The target was the nucleoside-triphosphatase GS429_07850 from Natrialbaceae.

Target sequence: MTATSNALVTGPPGSGKTTALERSIERLREDGYAVGGLSCPERRRNGERVGFEIVDVASGDRAVMAHVDYDQGPRVGSYRVDVSAVDRLSRRALSTATDAVDCLVIDEIAPMQLESDRFVRETRRALESATPVLAAIKHGSTDGFCEAVRNRADTELFAVEPGTRDALPGTLAAWVESRFRSQSR

Starting minibinder: DEIERLRYRMRLLIEAIERVLRRMRRLEERGELTGEERAQLRDRIRHLLRSFASAYREYRAARRRQ

Computed backbone of the complex, before any changes:
Amino acid sequence: MTATSNALVTGPPGSGKTTALERSIERLREDGYAVGGLSCPERRRNGERVGFEIVDVASGDRAVMAHVDYDQGPRVGSYRVDVSAVDRLSRRALSTATDAVDCLVIDEIAPMQLESDRFVRETRRALESATPVLAAIKHGSTDGFCEAVRNRADTELFAVEPGTRDALPGTLAAWVESRFRSQSR
Amino acid sequence: DEIERLRYRMRLLIEAIERVLRRMRRLEERGELTGEERAQLRDRIRHLLRSFASAYREYRAARRRQ
């Protein structure tokens, strides 16, 4: 079957990927859809970014994923990653919750998250499922998993650009909704 | 924490059922709920209920192991 079940959003840092996904989640929830998945917001101290969290979108449960003050774990940029936190939230949000949600959002498939083999495994499983997935993927990433995701036949790519940025939340929400407007024809 | 995991899953499944029921009510109130849409949403509820029953059986089994 050639029907797409996954939408991938790319763009440089600060381009609006996270905002687009957040607004898409809000619209889908207003329309009665259950949305789960993972988001990874910045953690700031006194206006400075000191790390990242990982958040179960369905429940709001969260943990610190990476922090400048961590002295153990794999290093990504100036942060060390708490792989066990990524493992735990990935299993919860992408496996345990899957059949209880209409759509999964994954923000973002990026080097920190890729330090977790569990995240990779659960993300692959989610992309292979019938559940619609909206994912952000790091612009320009050459990681083999990121390339594999971009090249999936069931996946449509949406680049965030200045000219399309404001329309993208509506486009993504409509794309998800069209998965459920199964055609009686 | 197996028990806590199963409680989390059951809660989400109940919330999903409630969302489908709310959507059905909205469509019916607007005169937009066709027989086909009603059947599709009922099938979705049936699927969610089967998932809940499965989670509940696992929950009961986990309780017995304590």

Every structure and outcome here reflects a computed view of the interface, not a laboratory measurement.

## Trial 1

L12F/R44A enlarged a hydrophobic side chain in the binder's first helix and removed a charge from its second. The starting design had no reliable pose, so its residues had no assignable contacts. Swapped in, the pair was predicted to impair binding. Placement remained uncertain, leaving the cause unknown.

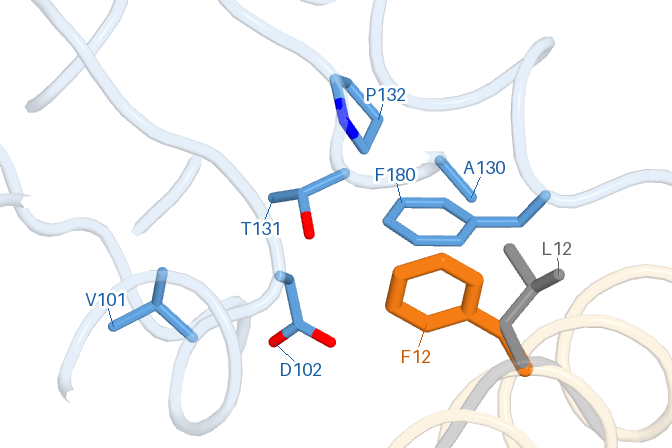
L12F near target Val101, Asp102 and Phe180, with the old binder laid onto the new pose (old side chain gray, new orange, target residues blue). These views use one predicted model apiece and draw its polar contacts as dashes; only those that persist from model to model count as bonds in the text.

## Trial 2

Y8D/R23L replaced an aromatic ring with an acid and an arginine with leucine, both in the first helix. The predicted change in binding was a decrease. No dependable contacts emerged to explain it.

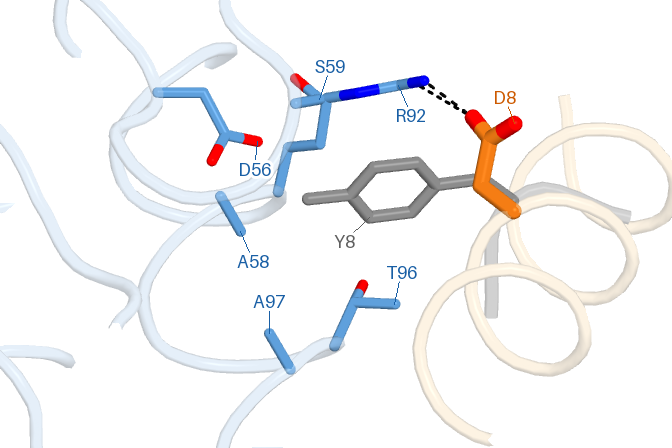
Y8D with target Asp56, Arg92, Thr96 and Ala97.

## Trial 3

S51D put a negative charge on the second helix. Association was computed to be less favorable than for the running best, still the starting design. The pose was again unresolved.

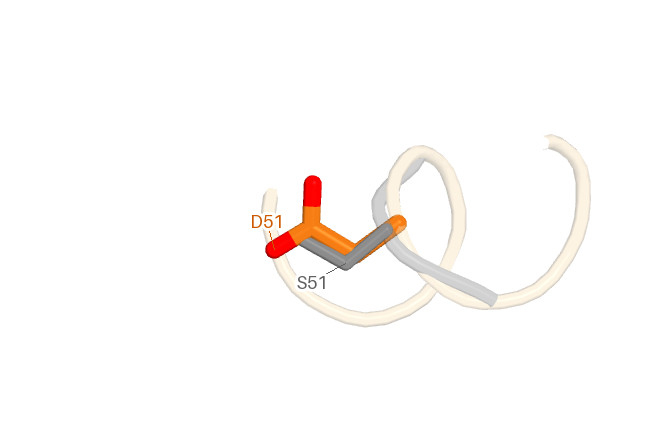
S51D, with the old binder laid onto the new pose and no target residue near enough to draw.

## Trial 4

R26Q/E36A removed one charge from each helix. The modelled binder held the target about as tightly as before. It had no settled position, and the mutations were not kept.

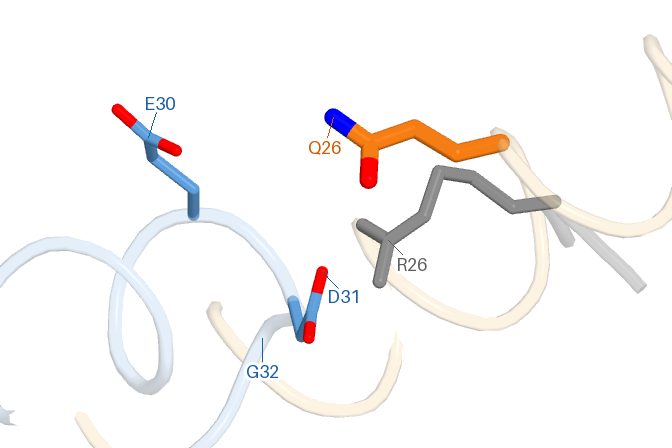
R26Q with target Glu30, Asp31 and Gly32.

## Trial 5

R9W/R11S exchanged two first-helix arginines for a bulky ring and a small hydroxyl side chain. Together they weakened predicted binding. Without a trustworthy pose, neither could be singled out.

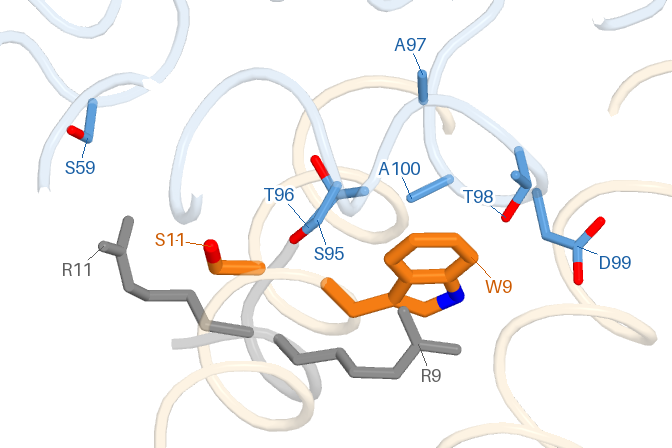
R9W/R11S with target Ser59, Thr96, Asp99 and Ala100.

## Trial 6

R11Q/L13A neutralized binder Arg11 and shortened Leu13. Expected affinity fell. Both substitutions tried at Arg11 had removed its charge, but each came with another mutation, so its role remained unclear.

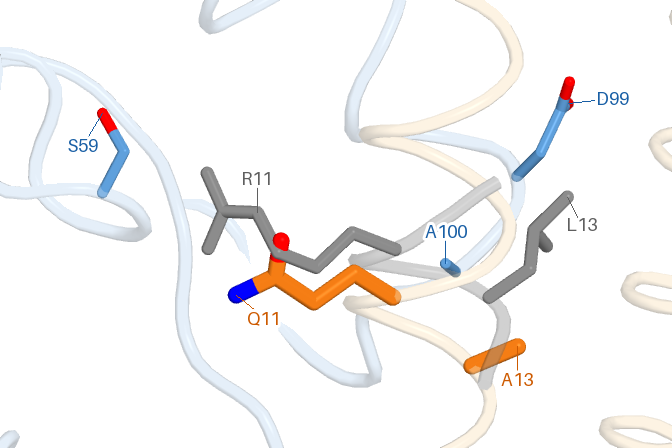
R11Q/L13A with target Ser59, Asp99 and Ala100.

## Trial 7

L12I/R19A moved a side-chain branch closer to the backbone and trimmed a long cation to a methyl group, both in the first helix. Predicted association was strongly favored over the running best, and both mutations were kept.

A credible pose appeared, with binder Ile12 against target Ala97 and Ala100, and binder Ala19 against target Ala34. Alanines offer little side-chain relief, so compact nonpolar partners probably let the helix lie close. That would also fit the poorer result with Phe12, although neither trial isolated this position.

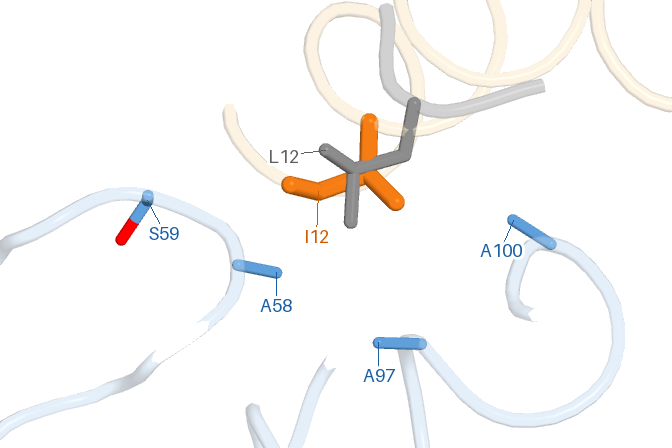
L12I with target Ala58, Ala97 and Ala100.

## Trial 8

A16S added a hydroxyl to binder Ala16, which rested against target Ala100. The mutation left the binder with a tighter predicted hold and was carried forward.

Ser16 hydrogen-bonded to the backbone of target Ala100, apparently satisfying a polar group while adding little bulk. Elsewhere, binder Arg26 formed a salt bridge with target Asp31 and binder Leu48 met target Ala100, while binder Arg11 lost a salt bridge to target Asp61.

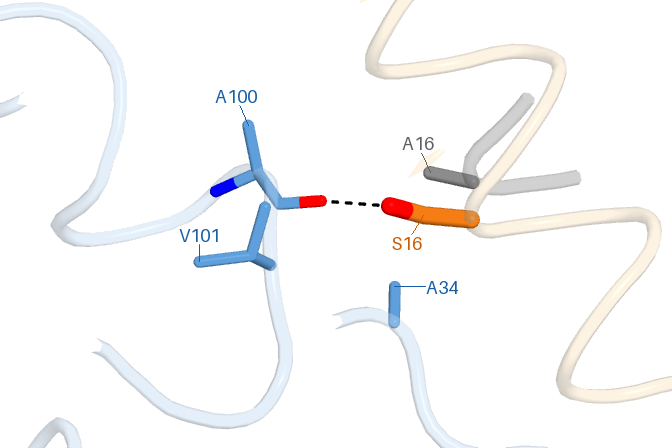
A16S with target Ala34, Ala100 and Val101.

## Trial 9

R9L/L41V altered both helices. Binder Arg9 had lain against target Thr96, hydrogen-bonded to its backbone and paired with target Asp99; binder Leu41 had no persistent contact. The mutations boosted predicted binding and joined the running best.

Leu9 kept only the packing on target Thr96, Val41 made no lasting contact, and binder Arg26 gained one with target Glu30. Arginine's polar bonds were evidently dispensable, perhaps because exposed ion pairs barely repay the cost of displacing water. The contacts did not fully explain the gain.

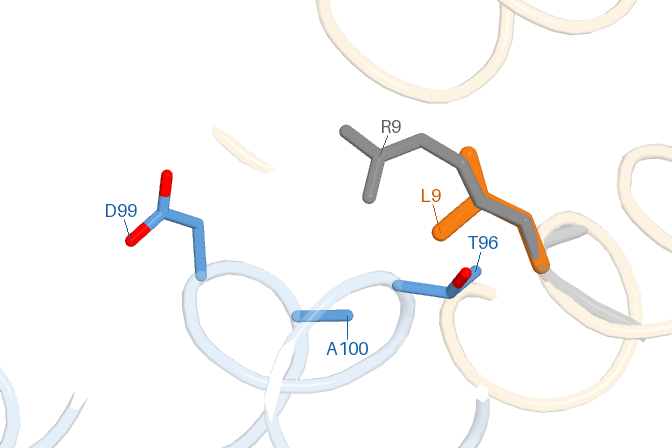
R9L with target Thr96, Asp99 and Ala100.

## Trial 10

Y8R/L27I changed two first-helix residues. Binder Tyr8 had hydrogen-bonded to target Asp56 and nestled among Asp56, Arg92, Thr96 and Ala97, whereas binder Leu27 had no stable partner. The computed result was a large decrease in binding.

Arg8 retained only target Arg92, bringing like charges together. Ile27 found no partner, and a new hydrogen bond from binder His47 to the backbone of target Asp99 did not compensate. Losing tyrosine's ring and hydroxyl was the likely cause, consistent with the earlier Asp8 variant, though both carried a second mutation.

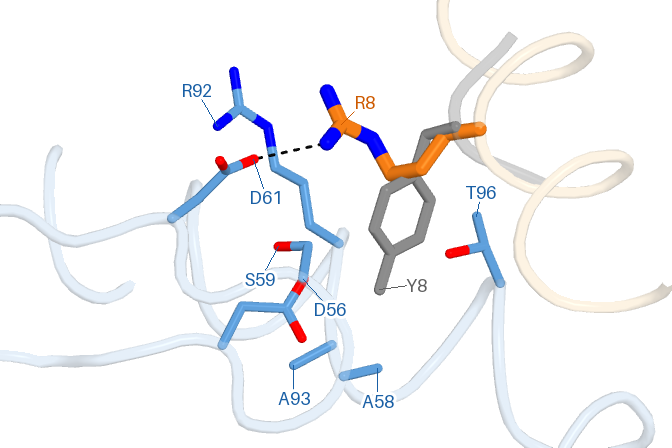
Y8R with target Asp56, Arg92 and Thr96.

## Trial 11

R22K/Q40I replaced binder Arg22, which grazed target Arg29 and Gly32, and binder Gln40, which hydrogen-bonded to the backbone of target Phe180. Modelled association was favored over the running best, and the pair was retained.

Lys22 hydrogen-bonded to the backbone of target Arg29 and lay against Glu30 and Gly32, while Ile40 only brushed target Phe180. Salt bridges formed from binder Arg30 to target Asp31 and from binder Glu37 to target Arg181. Binder Arg23 lost a hydrogen bond to the target Gly32 backbone, and binder Arg26 its packing on target Glu30. Lysine's amine may have suited the carbonyls exposed at this helix end, but the credit could not be divided.

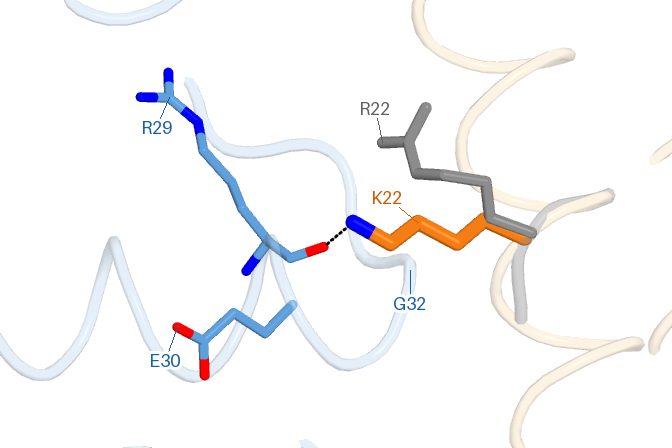
R22K with target Arg29, Glu30 and Gly32.

## Trial 12

R5Y/R23Y put rings in place of binder Arg5, which touched target Thr96, and binder Arg23, which lay across target Gly32 and Tyr33. The variant was expected to bind far less tightly.

It no longer had a reliable pose. Since Leu23 had also appeared in a poorer variant, that position may prefer a flexible cation, but this remained conjecture.

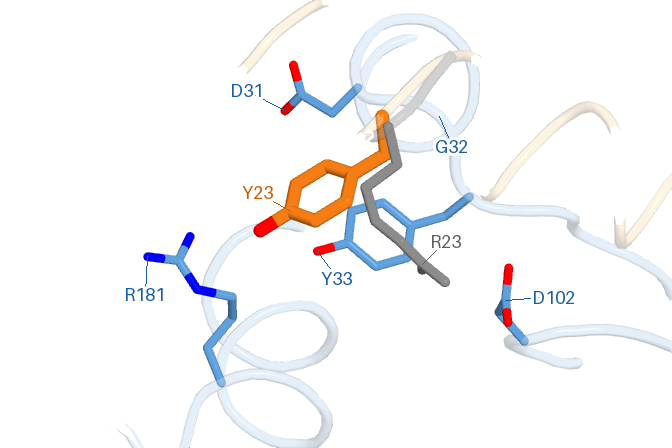
R23Y with target Asp31, Gly32 and Tyr33, the variant laid onto the earlier design's pose.

## Trial 13

L13M/L48Q changed two binder leucines near target Ala100: Leu13 packed against it, and Leu48, in the second helix, made glancing contact. The substitutions sharply impaired predicted binding.

Met13 still met target Ala100, and Gln48 skimmed Ala100 and Asp102. Binder Tyr8 gained target Ser59, but binder Ala19 left target Ala34, and binder Lys22 and Arg44 lost their hydrogen bonds to the backbones of target Arg29 and Val101, respectively. Such scattered losses suggested that the leucines helped seat the helices.

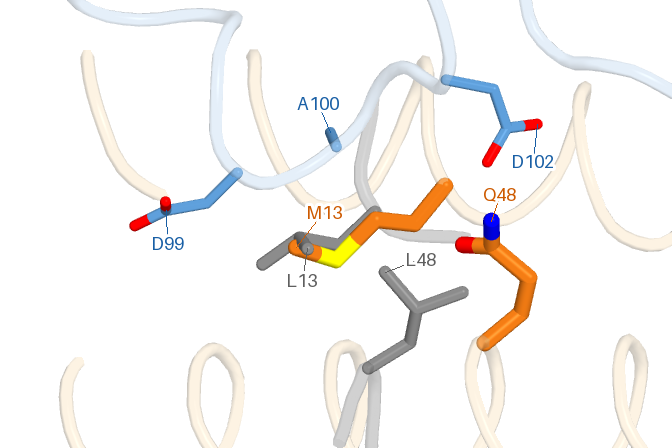
L13M/L48Q with target Asp99, Ala100 and Asp102.

## Trial 14

R5D/H47F reversed the charge of binder Arg5, beside target Thr96, and replaced binder His47, which just reached target Asp99. Computed binding showed essentially no change, and the pair was not adopted.

Asp5 formed salt bridges with target Arg91 and Arg92, and Phe47 leaned on target Asp99. Binder Arg44 gained a hydrogen bond to that aspartate's backbone and contact with target Phe180. Desolvation may have offset the added bonds.

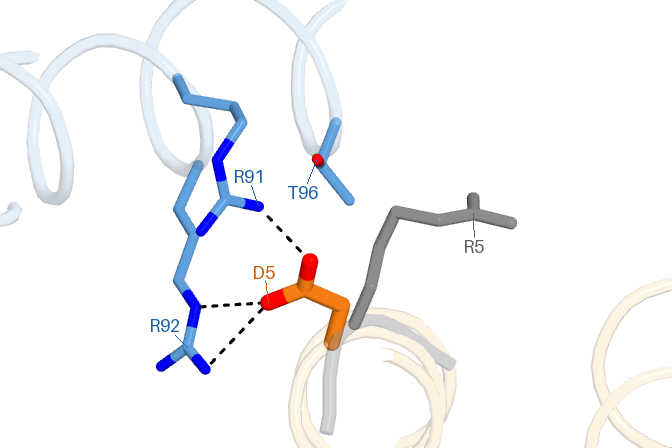
R5D with target Arg91, Arg92 and Thr96.

## Trial 15

H47F was tested alone, again replacing the binder histidine at the fringe of target Asp99. Predicted association was on par with the running best, which stayed unchanged.

Phe47 and binder Arg44 again engaged target Asp99, and binder Ile40 settled against target Phe180. A nonpolar ring probably had little to gain beside a carboxylate. By comparison with the preceding trial, R5D also appeared roughly neutral.

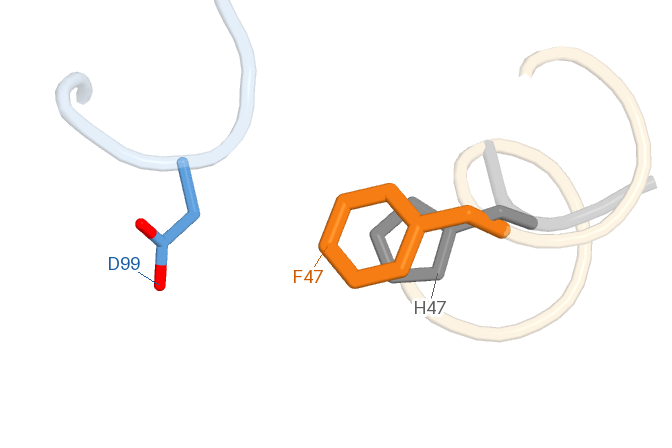
H47F with target Asp99.

## The final design

The overall best came from trial 11 and carried R9L/L12I/A16S/R19A/R22K/Q40I/L41V. It had a confidently modelled interface and far stronger predicted binding than the starting design.

Final sequence: DEIERLRYLMRILIESIEAVLKRMRRLEERGELTGEERAIVRDRIRHLLRSFASAYREYRAARRRQ

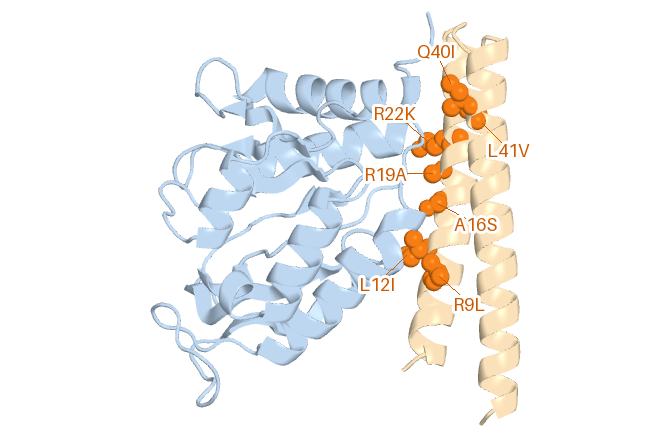
The final complex, with the target pale blue, the binder pale orange and side chains differing from the start as orange spheres.

## What the target wants

The predictions favored a closely seated first helix. Binder Tyr8 supplied a ring and hydroxyl at target Asp56, Arg92, Thr96 and Ala97. Modest nonpolar side chains at binder positions 9, 12, 13 and 19 covered target Thr96, Ala58, Ala100 and Ala34, respectively. A small hydrogen-bond donor at position 16, the only gain traced to a single mutation, engaged the target Ala100 backbone.

Around that center, the models favored cations at binder positions 22, 23, 26 and 30 along target residues 29 to 33. Binder Arg11 paired with target Asp61, binder Glu32 and Glu37 with target Arg181, and binder Arg44 with target Asp102 and the Val101 backbone.

On the evidence of paired mutations, the predictions argued against charge at binder position 8, large rings at 9, 12 and 23, and replacing the leucines at 13 and 48. Extra contacts at positions 5 and 47 brought no predicted benefit.